The target is the HutD protein from Zhihengliuella, or possibly one domain of it: MAESPQHVIRTADLPVSPWRNGRGKTREILAADGRRLSLALVDQPGEFSSFAGYTRVQTVIEGDLLLLEIDGREHALEQYRPFTYDGGAATSAVLPTGPVVALNAFAGPGTEVFVLILELSKKRPLPLVDDQYGMLLSGHGRLSADGADDELAELDVVVGSNSSDTAVSGRGFFAVVTFQDA

The starting design is a 64-residue minibinder: MTKEELEKLFEILDILRKAYPDIMDKIREMAGKGKKDKKELKKLILFFNFIYIFLQQIENELDK

The binder's two helices, joined by a loop, lie against target strands and the loop running through K123, R124, P125 and P127. Helix 1 mainly follows that loop, while helix 2 also crosses the hydrophobic strand residues F114, L116 and L118. Below, every residue numbered above 100 belongs to the target, and the rest to the binder. All structures and outcomes are computational predictions, judged at the interface, rather than measurements. Each variant is built on, and compared with, the best design so far: the incumbent.

## Variant 1

R28K+N49F+E59N+N60V is a far poorer predicted binder than the start. In helix 1, R28 hydrogen-bonds to the backbone of D165 and T166. In helix 2, N49 rests against L116, E59 pairs with R124, and N60 hydrogen-bonds to E119. The variant cannot be placed reliably, so lost polar contacts and added bulk at 49 are only suspects.

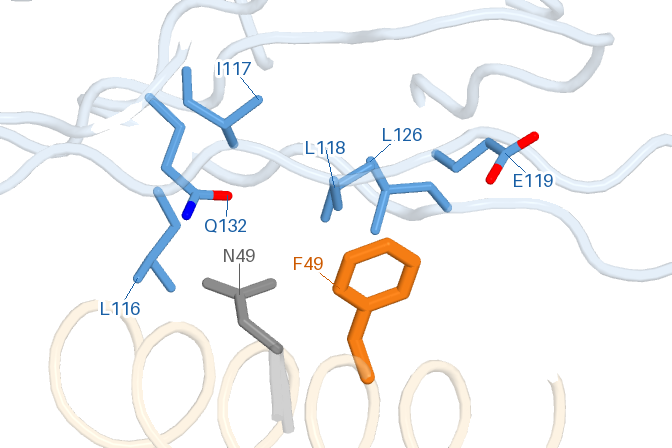
N49F overlaid on the earlier pose near L116, L118 and Q132, with the old side chain gray, the new one orange and target residues blue. These views use one predicted model apiece and draw its polar contacts as dashes; a bond that most other predictions lack is treated as absent in the text.

## Variant 2

R17D+L55A gives a better predicted binder and becomes the incumbent. R17, in helix 1, puts a positive charge near K123, whereas D17 forms salt bridges with K123 and R124. In helix 2, A55 still touches R124, as leucine did. Turning repulsion into attraction is the likelier explanation, though neither substitution is tested alone.

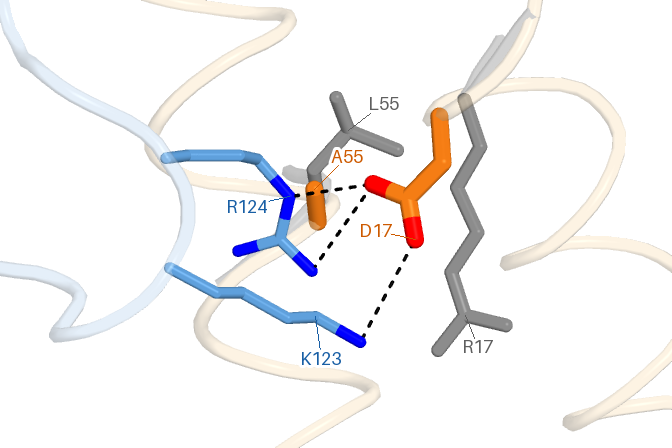
R17D and L55A beside the target's K123 and R124.

## Variant 3

With M24Y alone, the design is a better predicted binder, and the substitution is kept. Both side chains reach from helix 1 to P125 and P127, but a flat aromatic ring plausibly fits proline rings better than flexible methionine does. Elsewhere, A31 moves from V129 to N162, I45 meets V129, F50 meets L116, and K38 lets go of D181.

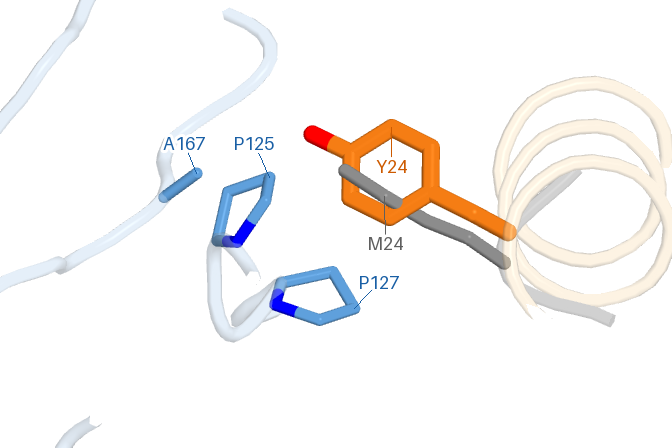
M24Y with P125, P127 and A167.

## Variant 4

Y20V+R28L+F50V+E59Q makes a much poorer predicted binder. Y20, in helix 1, lies against R124 and P125 and hydrogen-bonds to the P125 backbone; valine does neither. L28 gives up arginine's salt bridge and backbone hydrogen bonds around D165, touching N162 instead. V50 loses L116, and Q59 has a hydrogen bond to R124 in place of salt bridges to K123 and R124. Shorter or uncharged side chains seem to loosen the whole interface.

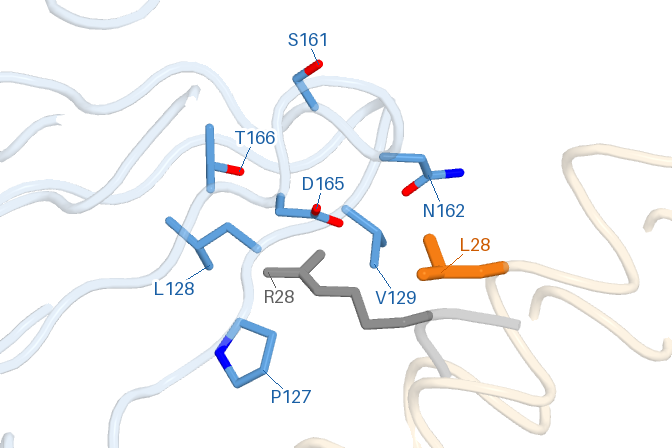
R28L near P127, N162, D165 and T166.

## Variant 5

L13N+K38R+N49F+E59Y is also a far poorer predicted binder. In the incumbent, L13 in helix 1 only grazes R124, and K38, early in helix 2, pairs with D131. No trustworthy pose emerges. Like variant 1, this one puts phenylalanine beside L116 and removes the acid at 59, so either could be responsible.

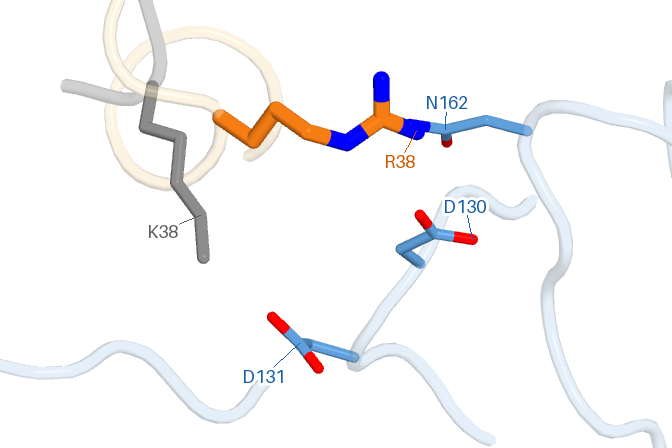
K38R overlaid on the earlier pose near D130, D131 and N162.

## Variant 6

K42Y+Y52L, both in helix 2, yields a far poorer predicted binder. K42 hydrogen-bonds to the F179 backbone and touches Q180. Y52 nestles among L118, L120, S121, R124 and L126, hydrogen-bonding to the backbone of S121 and R124. Leucine has neither the reach nor the hydroxyl for that job, making it the stronger suspect, but the variant's placement is too uncertain to confirm this.

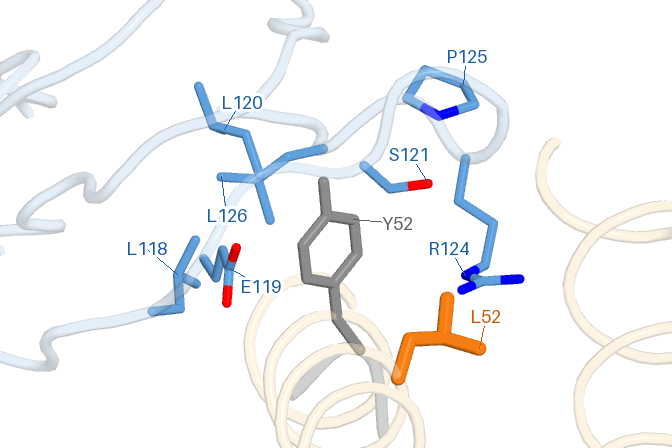
Y52L overlaid on the earlier pose among L118, L120, S121, R124 and L126.

## Variant 7

The combination Y20R+A31V+I45L+F48L is a much poorer predicted binder, with no dependable pose. A31, late in helix 1, sits against N162, while I45 and F48 in helix 2 meet V129 and P127. Y20R removes a ring from P125 and brings positive charge toward R124, a plausible but unproven cause.

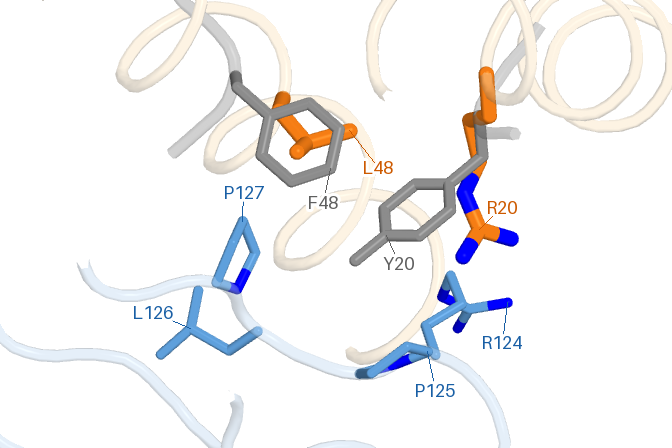
Y20R and F48L overlaid on the earlier pose along R124, P125, L126 and P127.

## Variant 8

A31K+K42M+F48L+N49E is a better predicted binder and takes over as incumbent. K31 still touches N162 but also reaches the backbone of L128, S161 and S164, whose carbonyls suit its charged amine. M42 trades the F179 hydrogen bond for packing against T178 and Q180. L48 keeps P127, and E49 keeps L116 while gaining a hydrogen bond to Q132. R28 loses its backbone hydrogen bonds, so these seem dispensable here. Credit belongs to the set, although F48L now looks an unlikely sole culprit in variant 7.

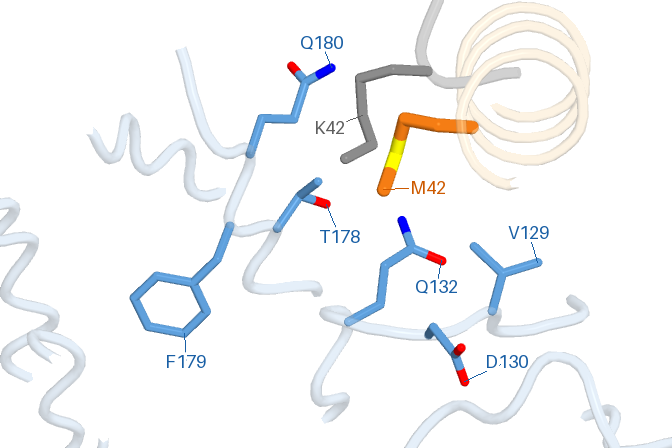
K42M near V129, Q132, T178, F179 and Q180.

## Variant 9

L48I+E49N, at adjacent helix 2 positions, produces a far poorer predicted binder. N49 retains both L116 and the Q132 hydrogen bond, but I48 loses P127. The binder shifts, costing Y20 its hydrogen bond and Y24 its contact with P125. Since earlier incumbents carried asparagine at 49, the better guess is that isoleucine, branching close to the backbone, fits badly at 48.

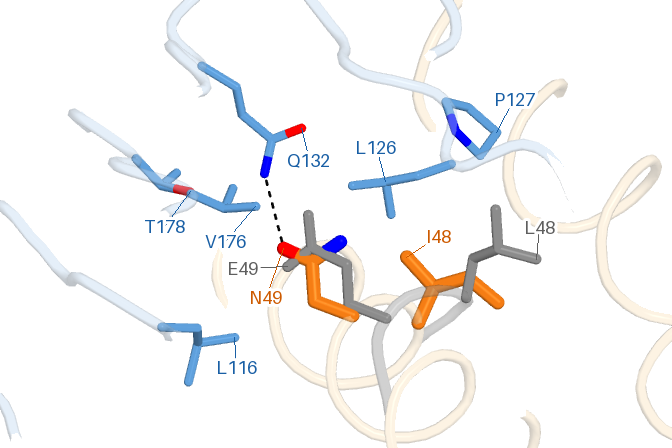
E49N and L48I near L116, P127, Q132 and V176.

## Variant 10

D22E leaves predicted binding essentially unchanged, and the incumbent stays. Neither acid makes lasting contact with the target from this helix 1 position, so the extra methylene presumably matters little.

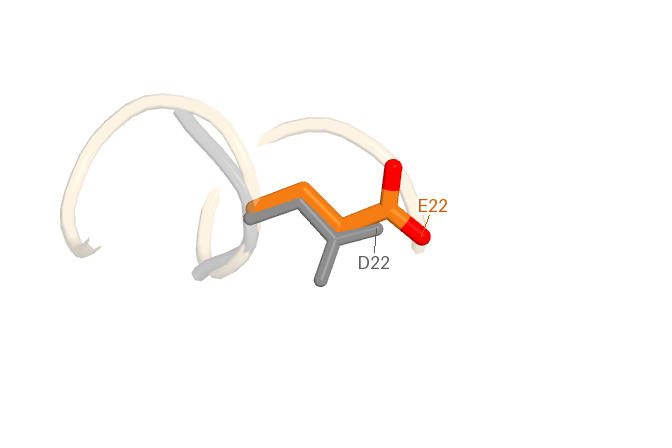
D22E, with no target residue close enough to draw.

## Variant 11

A far poorer predicted binder results from K31E+K36R+L48F+A55G. E31 loses all of lysine's contacts, as expected of an acid offered to backbone carbonyls. F48 misses P127, although phenylalanine reached it in earlier designs. Loop position 36 stays clear of the target, and G55, like alanine, only brushes R124. The pose shifts, and Y20 slides from R124 toward P127.

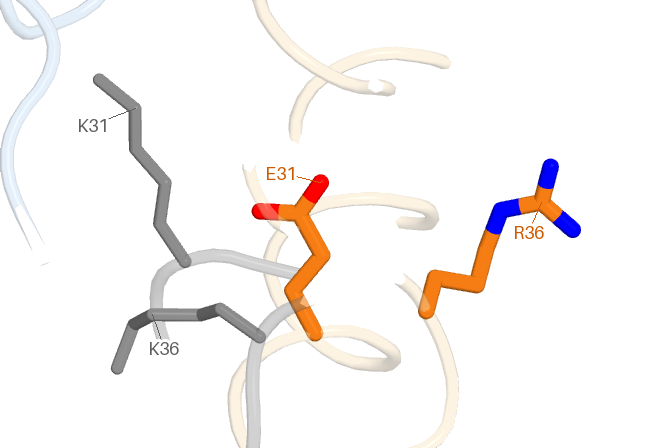
K31E and K36R with the old binder overlaid on the new pose, and no target residue close enough to draw.

## Variant 12

I45S+I58V, in helix 2, is about as good a predicted binder as the incumbent and is not adopted. I45 touches P127, V129 and Q132; serine drops P127, keeps V129 and hydrogen-bonds to Q132. Position 58 makes no consistent contact either way. A polar interaction apparently offsets the lost hydrophobic surface.

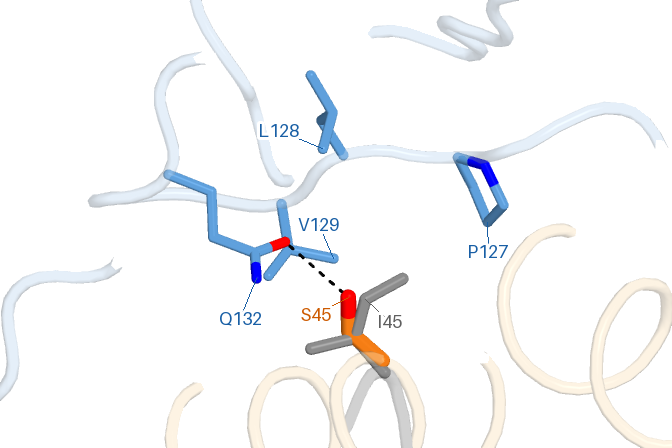
I45S beside P127, L128, V129 and Q132.

## Variant 13

K31G+L41V+L48F+Y52H is a much poorer predicted binder. Glycine erases the K31 hydrogen bonds, V41 in helix 2 leaves N162 and just skims Q180, and F48 again misses P127. H52 keeps R124 and L126 but loses L118 and tyrosine's backbone hydrogen bonds. The binder adopts a different pose, perhaps because both helices lose anchors together.

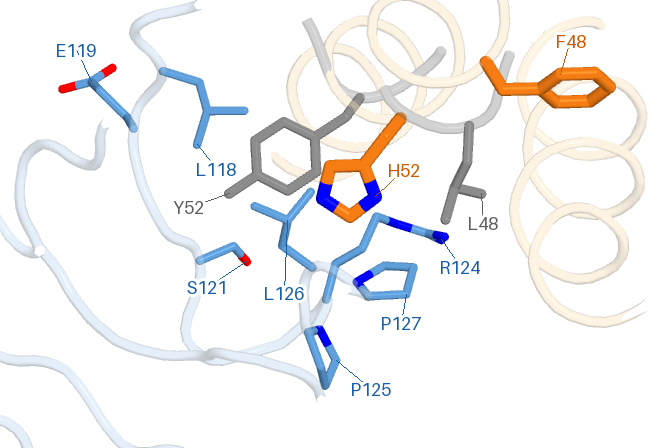
Y52H and L48F near L118, S121, R124, L126 and P127.

## Variant 14

Y24L+R28Y+K38R+E59D comes out a poorer predicted binder. L24 holds both prolines but loses A167, and Y28 touches D165 without arginine's salt bridge. D59, one carbon shorter than glutamate, no longer engages K123 or R124. R38 adds a salt bridge to D130 alongside that to D131, which apparently cannot cover the losses.

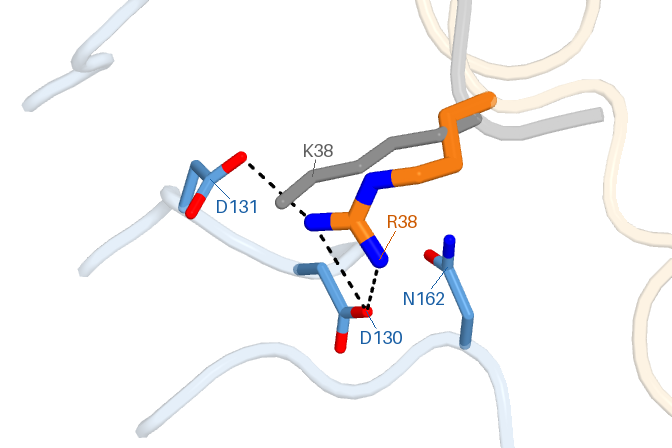
K38R with D130, D131 and N162.

## Variant 15

With D17V+R28K+K31L+L46F, the design is a far poorer predicted binder and has no reliable placement. Valine cannot reproduce the D17 salt bridges, nor leucine the K31 hydrogen bonds, which may be explanation enough. K28 retains a charge that could pair with D165, and L46, in helix 2, had only a marginal contact with Q180.

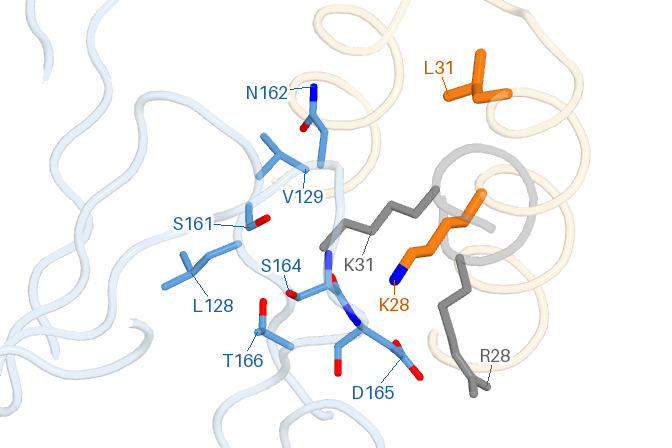
K31L and R28K overlaid on the earlier pose near L128, S161, N162, S164 and D165.

## Variant 16

L6K+K35G+I45S+Q56G is a better predicted binder and replaces the incumbent. Position 6, in helix 1, stays away from the target. In the loop, K35 made no stable contact, but G35 hydrogen-bonds to N162 through its backbone, perhaps helped by glycine's flexibility. S45 again bonds to Q132. G56, in helix 2, surrenders glutamine's contacts with E119, while I27 gains P127 and E49 moves from L116 to V176. Because I45S brought no gain in variant 12, the loop is an attractive explanation, though it is not isolated.

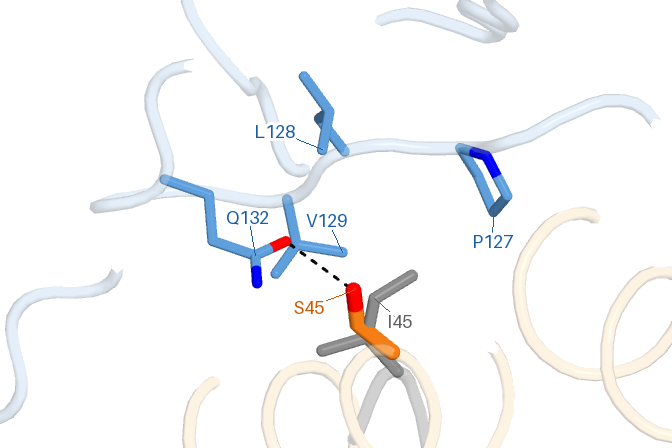
I45S with P127, L128, V129 and Q132.

## What the target wants

The best design is variant 16, a far better predicted binder than the start, with a confidently modelled interface. It carries L6K+R17D+M24Y+A31K+K35G+K42M+I45S+F48L+N49E+L55A+Q56G: MTKEEKEKLFEILDILDKAYPDIYDKIREMKGKGGKDKKELMKLSLFLEFIYIFAGQIENELDK

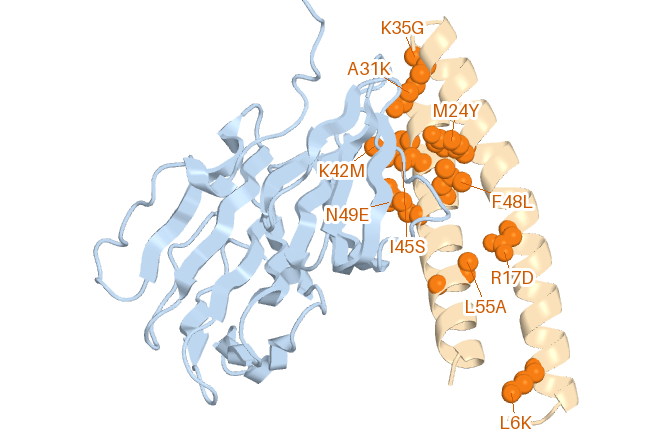
The final complex, with the target pale blue, the binder pale orange and side chains that differ from the start as orange spheres.

The predictions favor acids facing K123 and R124: aspartate at 17 and the longer glutamate at 59. They favor tyrosines along the same loop, with Y20 and Y52 combining packing and backbone hydrogen bonds, and Y24 covering P125 and P127. Leucine at 48 also suits P127.

Toward the binder's own loop, the preferred arrangement has K31 reaching backbone carbonyls, R28 paired with D165, and glycine at 35 beside N162. M42 lies against T178 and Q180, S45 and E49 hydrogen-bond to Q132, and L46, F50 and I53 cover the hydrophobic strand.

The models disfavor designs that put positive charge near K123 and R124, shrink Y20 or Y52, replace K31 or E59, or place isoleucine at 48 or phenylalanine at 49. Positions 22 and 58 appear to tolerate conservative changes. Apart from M24Y and D22E, every substitution was tested in company, so most single-position preferences remain inferences.